# Substitutions in an antibody Fv against a gammaproteobacterial orphan protein

The target is an orphan protein from Gammaproteobacteria: MSVIFHRIKEGEFIRLAQAHGINDIFIQESQITPNKYHLLGINTQTKIGYVVRHGRTDSMREWRLDILAALIKRLGFTCFNVRMNPDYTD

The starting Fv, with its heavy chain (HC) and light chain (LC) each numbered sequentially, is: VH: QVQLVQSGAEVKKPGASVKVSCKASGYNFTDYWLHWVRQAPGQGLEWMGYIDHFFDSIKYNEKFKGKATMTSDTSASTAYMELSSLRSDDTAVYYCARSVQFHIGMRYWGQGTTVTVSS VL: DIVMTQSPSTLSASVGDRVTITCKASQSGDIVIAWYQQKPGKAPKLLISDNSRLMSGVPSRFSGSGSGTEFTLTISSLQPDDFATYFCQQSYDFISTFGQGTKLEIK

Predicted complex (target, then binder):
């Protein structure tokens, strides 16, 4: 069964992470804003993936890497995967 | 440079199947989502679904479940879309397109593959 | 599924004109959209993401705006290269739908 992704608000992401509903953390550099990143988490048991959206719209939130690292550390994770957008290598 | 090169035009009879290929180059194939979009003659764009090889994630537009099967050969950097039980209203140009994972916009598109279904 | 309805279906205009294309969503207020340009025989080209974010390499005469259920693409001063068909797209929770398209023709 493949992973199914949903966009969720930050508060729900934090609650899932605190309840051990997220096993792996990934961040993905934005397609449109260099050096800003989207936050993802995967529950490997349920095969559900979560991408953090804005509170008011279904737009995906963007953070600086250092801000995201601090958030992820507060959630109790000691490592995460960073995926950069190579289209910005110009 | 990013390129998506699709297989050539196909002419099929109703009831047959077709498999369209999309060969990617200029990037790491598994780092991005690949979408399939169709466009019937004189009509608009219709999203068929995406496949992500890194997370093993596949999402179909419900309209195409049971009709379309998306697969890939990662060693060949090639995606495939197979259409079964073809009908005349499946006549369309079929595009593959790439997005950065989780992003709403598709920045890179294949040239399109024309599939014609006629008696 | 969220239905995206574009208006007008066809728009006739002259070089130098300001034109506006509208995309209306069937569902309330928290979607965002992208805009595409397509020329005959060619694949679509992404112009705008997240309602108003202009893609790199797209001329600044293109702009997007809107929220809730109504979104617009504006071309401030038409150039010959801008005569094409335009599509909006939404992808709420990773399920995409396109508008039916607006053909922009030379008057």
């Amino acid at each position: 069964m493949s992973v199914i992704f949903h966009r969720i608000k930050e508060g729900e992401f934090i609650r899932l992470a605190q309840a051990h509903g997220i096993n792996d953390i990934f961040i993905q550099e934005s397609q449109i804003t260099p050096n800003k990143y989207h936050l993802l988490g995967i529950n490997t048991q349920t095969k559900i993936g979560y991408v953090v959206r804005h509170g008011r719209t279904d737009s995906m939130r963007e953070w600086r890497l250092d801000i995201l690292a601090a958030l992820i550390k507060r959630l109790g994770f000691t490592c995460f995967n960073v995926r950069m957008n190579p289209d910005y290598t110009d | 440079q990013v390129q998506l090169v699709q297989s050539g035009a196909e002419v099929k009879k109703p009831g047959a199947s077709v498999k369209v290929s999309c060969k990617a180059s200029g990037y790491n194939f598994t780092d991005y989502w690949l979408h399939w979009v169709r466009q019937a003659p004189g009509q608009g764009l219709e999203w068929m679904g995406y496949i992500d090889h890194f997370f093993d994630s596949i999402k179909y537009n419900e309209k195409f479940k049971g009709k379309a099967t998306m697969t890939s050969d990662t060693s060949a950097s090639t995606a495939y879309m197979e259409l079964s039980s073809l009908r005349s209203d499946d006549t369309a140009v079929y595009y593959c397109a790439r997005s950065v994972q989780f992003h709403i916009g598709m920045r890179y598109w294949g040239q399109g593959t024309t599939v014609t279904v006629s008696s | 599924d969220i239905v995206m309805t574009q208006s007008p279906s066809t728009l006739s205009a002259s070089v130098g004109d300001r034109v506006t294309i509208t995309c209306k969503a069937s569902q309330s207020g928290d979607i965002v959209i992208a805009w595409y340009q397509q020329k005959p025989g060619k694949a679509p080209k992404l112009l705008i993401s997240d309602n108003s974010r202009l893609m790199s390499g797209v001329p600044s005469r293109f702009s997007g705006s809107g929220s809730g259920t109504e979104f617009t693409l504006t071309i401030s001063s038409l150039q010959p290269d801008d005569f094409a068909t335009y599509f909006c797209q939404q992808s709420y929770d990773f399920i995409s739908t396109f508008g039916q398209g607006t053909k922009l023709e030379i008057k």

All structures and binding effects described here are predicted by computation, and none is measured in the laboratory.

## Round 1: LC D93N

LC D93N replaces an aspartate that rests against target H6 and hydrogen-bonds to it, to the backbone of target R7 and, through its own backbone, to target D58. The binder ends up with weaker predicted binding, so the start remains the working design. The asparagine only grazes R7 and D58. Since its shape is so similar, the network probably depends on the carboxylate.

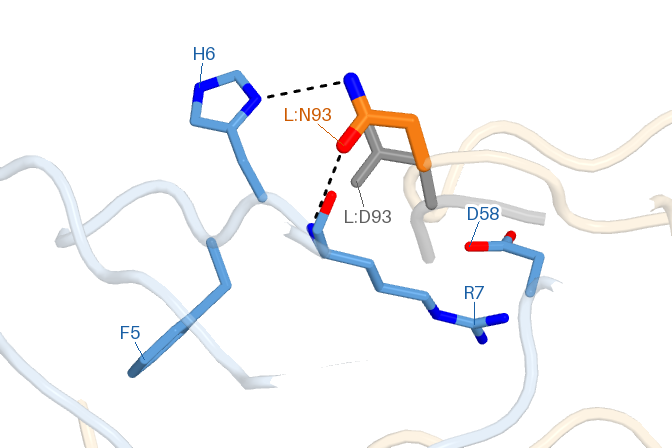
LC D93N, with the old side chain gray, the new one orange, and target F5, H6, R7 and D58 blue. Each close-up shows one of several predicted models, with close polar atoms joined by dashes; some don't hold up in repeat predictions, and the text doesn't count them.

## Round 2: LC S91D

LC S91D alters a serine in marginal contact with target R7 and D58. With it in place, the binder is predicted to outbind the working design, and the substitution is carried forward. The aspartate forms a salt bridge and a backbone hydrogen bond with R7, which apparently outweigh the nearby like charge of D58. Among other shifts, HC W33 now meets target F5.

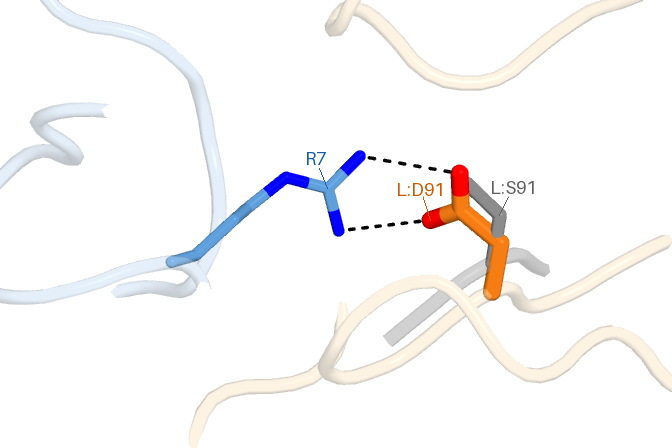
LC S91D beside target R7.

## Round 3: LC Y92T

LC Y92T exchanges a tyrosine that lies against target D58. The prediction is that this renders the binder far less potent than the working design. Threonine scarcely reaches target R7 or D58, suggesting that a short side chain cannot replace the ring's broad surface.

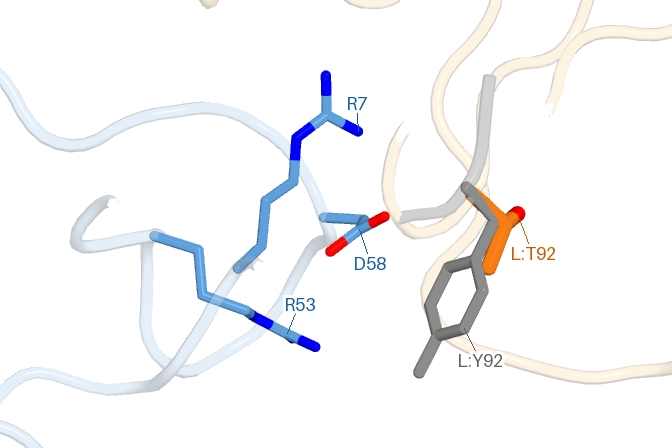
LC Y92T with target R7, R53 and D58.

## Round 4: HC F102G

HC F102G removes a ring seated among target Q28, H38, L40, V51 and M60. The computed effect on binding is strongly unfavorable. Glycine keeps only faint contact with H38 and M60, and neighboring HC H103 loses its hold on H38. The substitution probably empties a largely hydrophobic pocket and loosens CDR-H3.

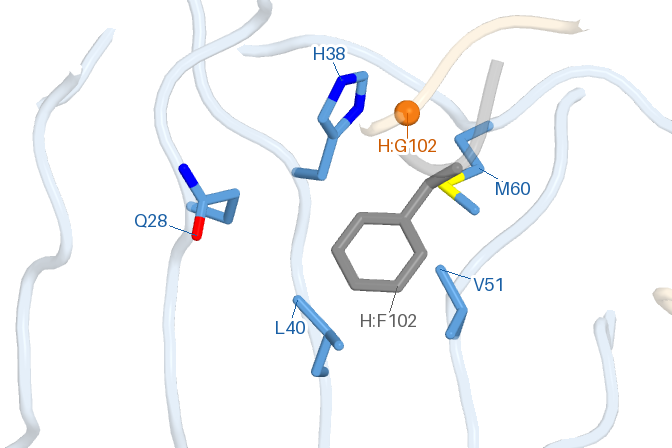
HC F102G among target Q28, H38, L40, V51 and M60.

## Round 5: LC F94K

LC F94K changes a phenylalanine that covers target F5, H6, R7 and V51. Introducing it greatly decreases predicted affinity. The variant cannot be placed reliably on the target, so its contacts are unknown, although a flexible, charged lysine is plausibly ill suited to nonpolar F5 and V51 and positive R7.

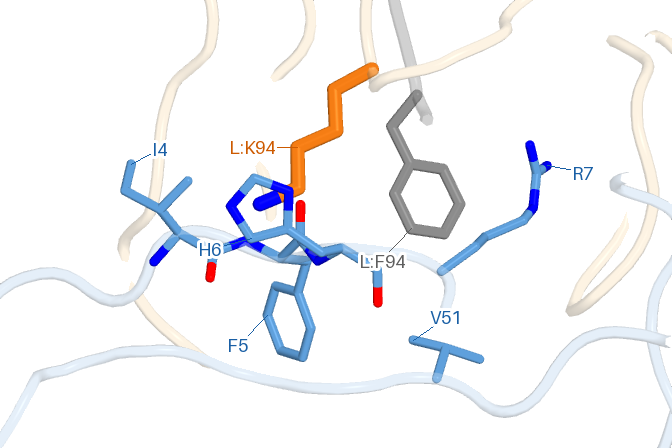
LC F94K laid onto the working design's pose, with target I4, F5, H6, R7 and V51.

## Round 6: LC D93L

LC D93L puts leucine in place of the aspartate bonded to target H6, R7 and D58. In the model, this variant performs far worse than the working design. Leucine makes no lasting target contact, presumably because its nonpolar side chain cannot supply the hydrogen bonds.

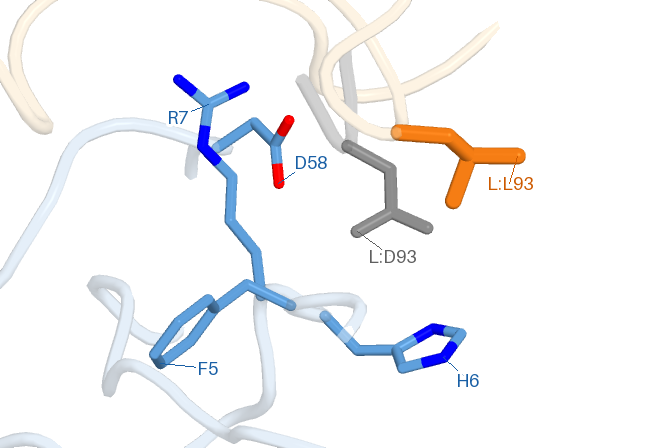
LC D93L with target F5, H6, R7 and D58.

## Round 7: HC V100I

HC V100I enlarges a valine that touches target Q31 and I32. Predicted binding ends up about as before, and the working design keeps valine. Isoleucine contacts I32, while the backbone of HC Q101 picks up Q31 and contacts with target S30 and E62 are lost elsewhere. These shifts may roughly cancel.

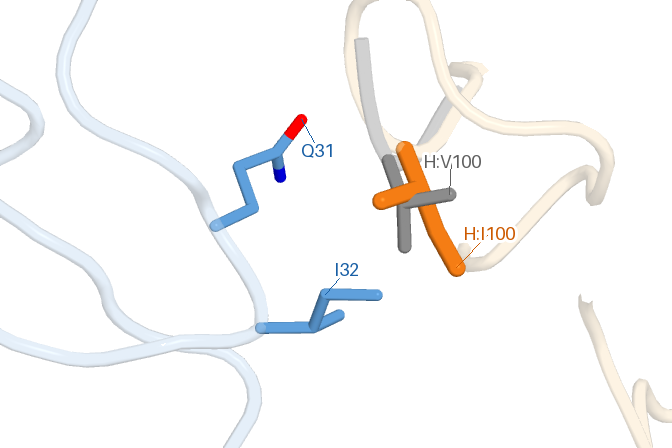
HC V100I beside target Q31 and I32.

## Round 8: LC D30Y

LC D30Y replaces a CDR-L1 aspartate that forms a salt bridge with target R53, leans on T57 and shares a backbone hydrogen bond with D58. With tyrosine in place, the binder is expected to underperform the working design. The backbone bond survives, and the ring spreads over target K9, R53, R56, T57 and D58. On this basic patch, added surface seems to be worth less than the lost charge pair.

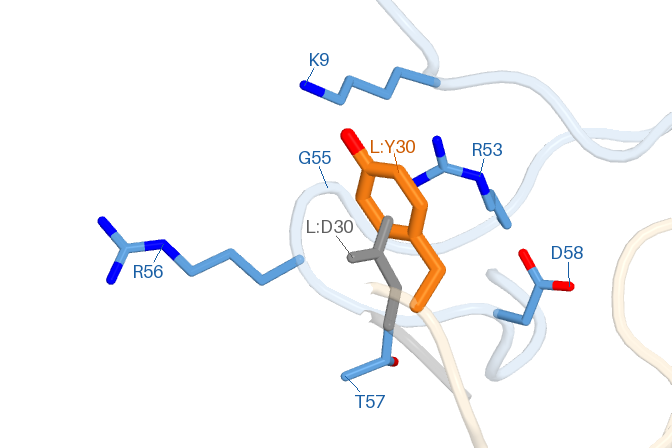
LC D30Y with target K9, R53, R56, T57 and D58.

## Round 9: HC W33L

HC W33L exchanges the CDR-H1 tryptophan that meets target F5. As modelled, it renders the binder much less potent than the working design. No dependable bound structure emerges, so the cause is uncertain. The large indole may both cover F5 and brace the surrounding loops.

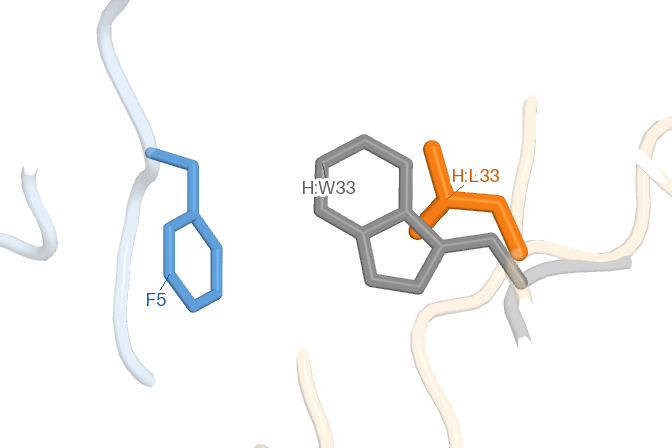
HC W33L laid onto the working design's pose, beside target F5.

## Round 10: HC Y27V

HC Y27V alters a tyrosine with no persistent target contact. Its predicted effect on binding is essentially neutral, and it is not kept. Valine touches target Y88 and nearby CDR-H1 residues gain backbone hydrogen bonds, but HC F102 loses target Q28 and H38, possibly offsetting those gains.

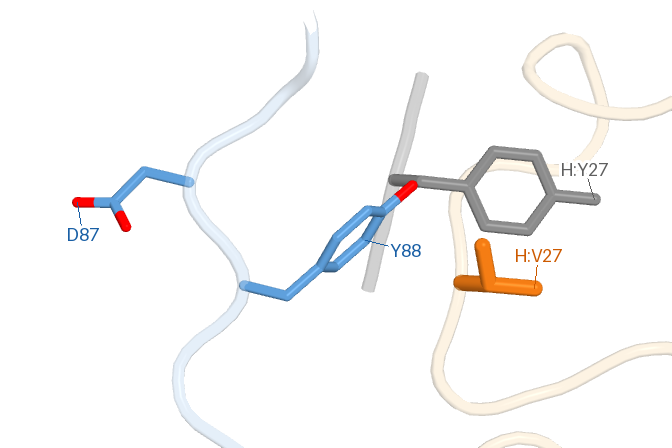
HC Y27V with target D87 and Y88.

## Round 11: LC Y92N

LC Y92N substitutes asparagine for the tyrosine lying against target D58. Introducing it sharply lowers computed affinity. Like threonine, asparagine merely brushes target R7 and D58, which suggests that polarity alone cannot stand in for the ring.

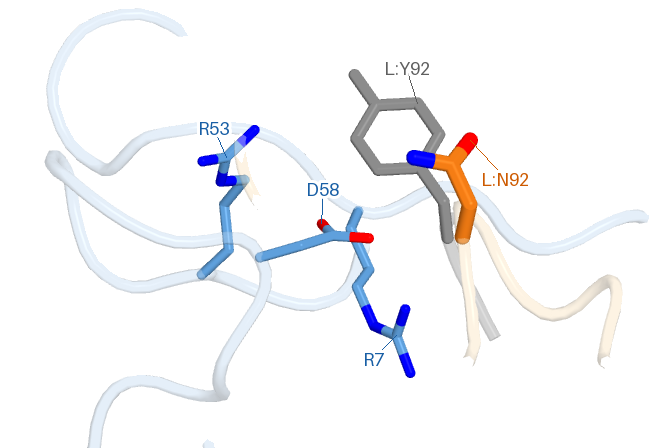
LC Y92N with target R7, R53 and D58.

## Round 12: HC H103G

HC H103G removes a histidine that hydrogen-bonds to target S30, H38 and E62 and also contacts I32 and M60. The variant is predicted to perform worse than the working design. Glycine retains only a trace of contact with M60, so the likely cost is the loss of both polar bonds and packing.

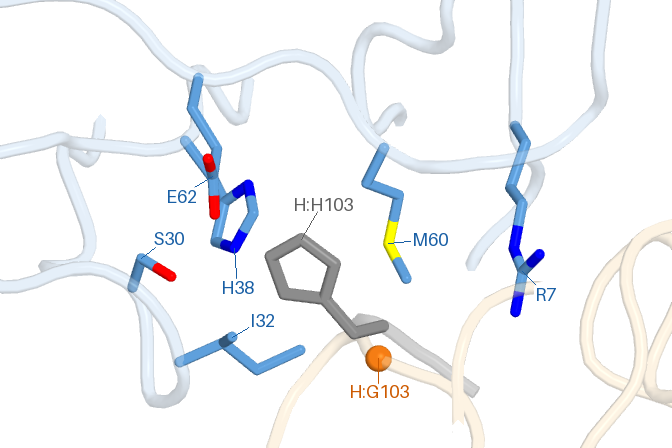
HC H103G among target S30, I32, H38, M60 and E62.

## Round 13: HC D56Y

HC D56Y changes a CDR-H2 aspartate that only skims target S2 and V3. The binder ends up binding far worse in the prediction. Its placement on the target is uncertain, and the aspartate's sparse contacts do not explain so large an effect.

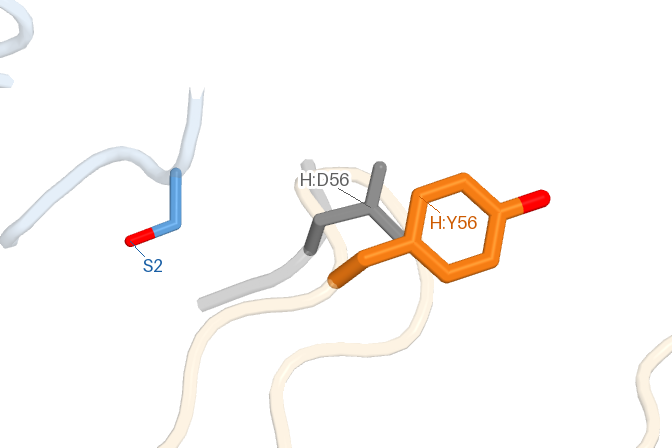
HC D56Y laid onto the working design's pose, beside target S2.

## Round 14: LC D93Y

LC D93Y places tyrosine where aspartate bonds to target H6, R7 and D58. With it in place, the modelled binder falls far short of the working design. Tyrosine makes only glancing contact with R7 and D58. Its hydroxyl probably sits too far out to reproduce the aspartate's bonds.

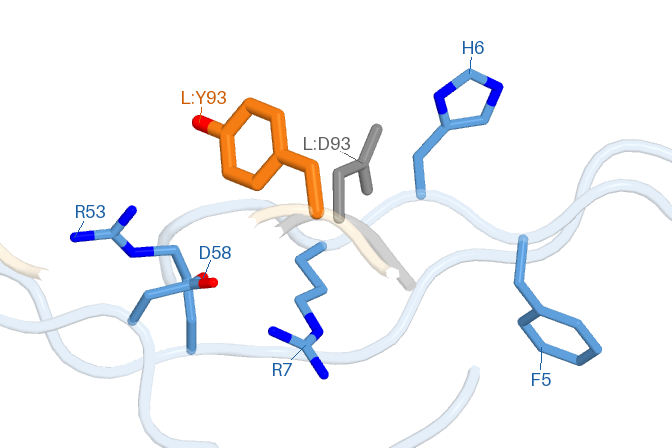
LC D93Y with target F5, H6, R7, R53 and D58.

## Round 15: LC D93W

LC D93W replaces the same aspartate, the partner of target H6, R7 and D58, with tryptophan. This is expected to render the binder far less potent than the working design. Tryptophan rests on H6 without the hydrogen bonds, and HC D31 loses its salt bridge to target R83. Covering H6 appears insufficient without the polar network.

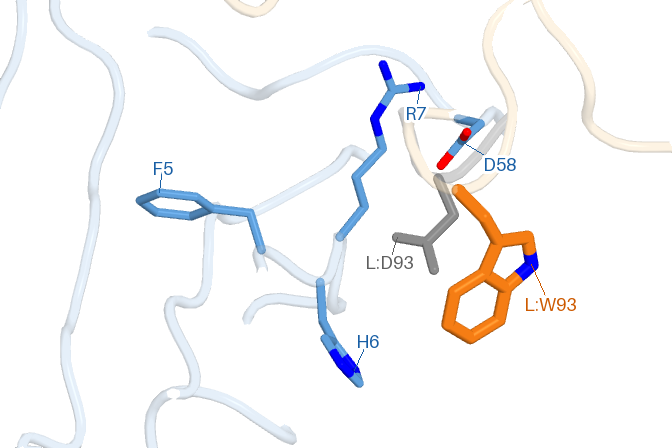
LC D93W with target F5, H6, R7 and D58.

## Round 16: HC Y50F

HC Y50F takes the hydroxyl from a tyrosine in light contact with target F5. The computed effect on binding is unfavorable. Phenylalanine has no stable target contact, HC W33 loses F5, and HC V100 loses target Q31. The hydroxyl may therefore help indirectly, by positioning other residues.

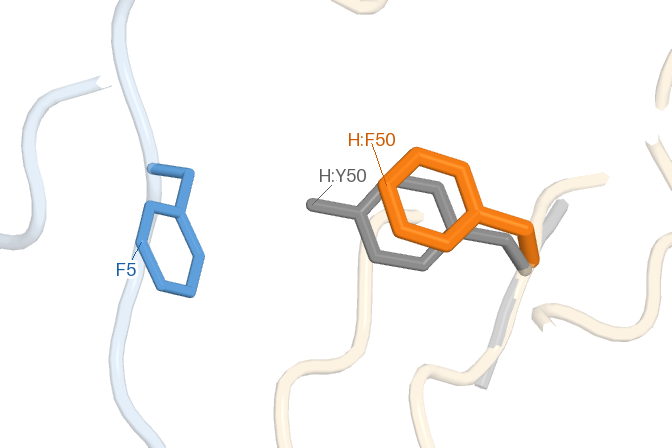
HC Y50F beside target F5.

## Round 17: HC V100Y

HC V100Y substitutes tyrosine for the valine touching target Q31 and I32. Introducing it increases predicted affinity, and the variant becomes the working design. Tyrosine keeps both contacts and adds a hydrogen bond to the backbone of Q31, which neither valine nor isoleucine can offer from its side chain. That bond may explain the gain, together with new hydrogen bonds from HC T30, D31 and K59, although some packing is lost, including HC W33 on target F5.

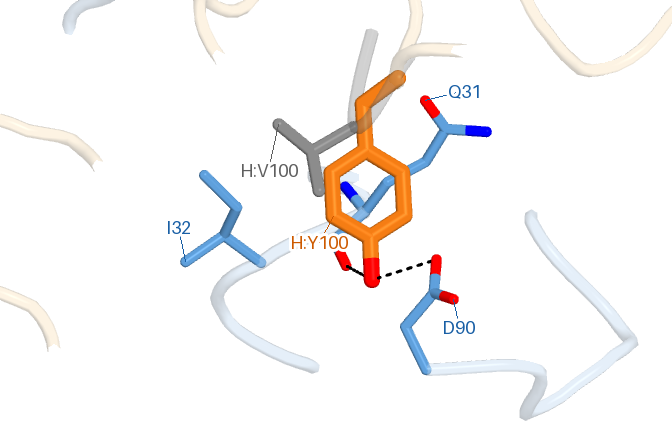
HC V100Y with target Q31, I32 and D90.

## The design with LC S91D and HC V100Y

The best design of the series carries LC S91D and HC V100Y and is predicted to bind far better than the start, with a confidently modelled interface.

Its sequence is: VH: QVQLVQSGAEVKKPGASVKVSCKASGYNFTDYWLHWVRQAPGQGLEWMGYIDHFFDSIKYNEKFKGKATMTSDTSASTAYMELSSLRSDDTAVYYCARSYQFHIGMRYWGQGTTVTVSS VL: DIVMTQSPSTLSASVGDRVTITCKASQSGDIVIAWYQQKPGKAPKLLISDNSRLMSGVPSRFSGSGSGTEFTLTISSLQPDDFATYFCQQDYDFISTFGQGTKLEIK

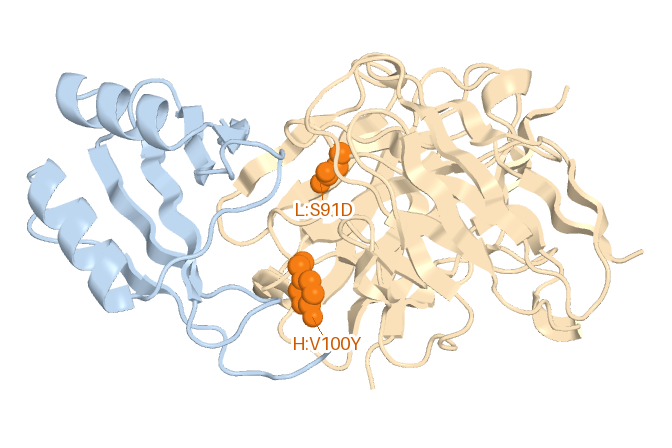
The final complex, with the target pale blue, the binder pale orange, and the side chains from LC S91D and HC V100Y as orange spheres.

In the light chain, the predictions favor aspartate at LC 91 for target R7, at LC 93 for target H6 and the adjoining backbone, and at LC 30 for target R53. LC 93 tolerates none of the replacements tried, though asparagine costs less than leucine or the large aromatics. Rings are preferred alongside these charges, with LC Y92 against target D58 and LC F94 over target F5 to R7 and V51.

In the heavy chain, they favor HC F102 in the hydrophobic site around target L40, V51 and M60, flanked by rings that can also hydrogen-bond: HC Y100 at target Q31 and I32, and HC H103 at target H38. HC F55 on target F5, F26, L40 and I42, and HC D31 paired with target R83, also line the interface but are not varied here.

The predictions argue against shrinking these rings, putting lysine at LC 94, or trading a paired carboxylate for bulk. They also favor retaining HC W33, Y50 and D56, where substitution is costly despite modest direct contact with the target.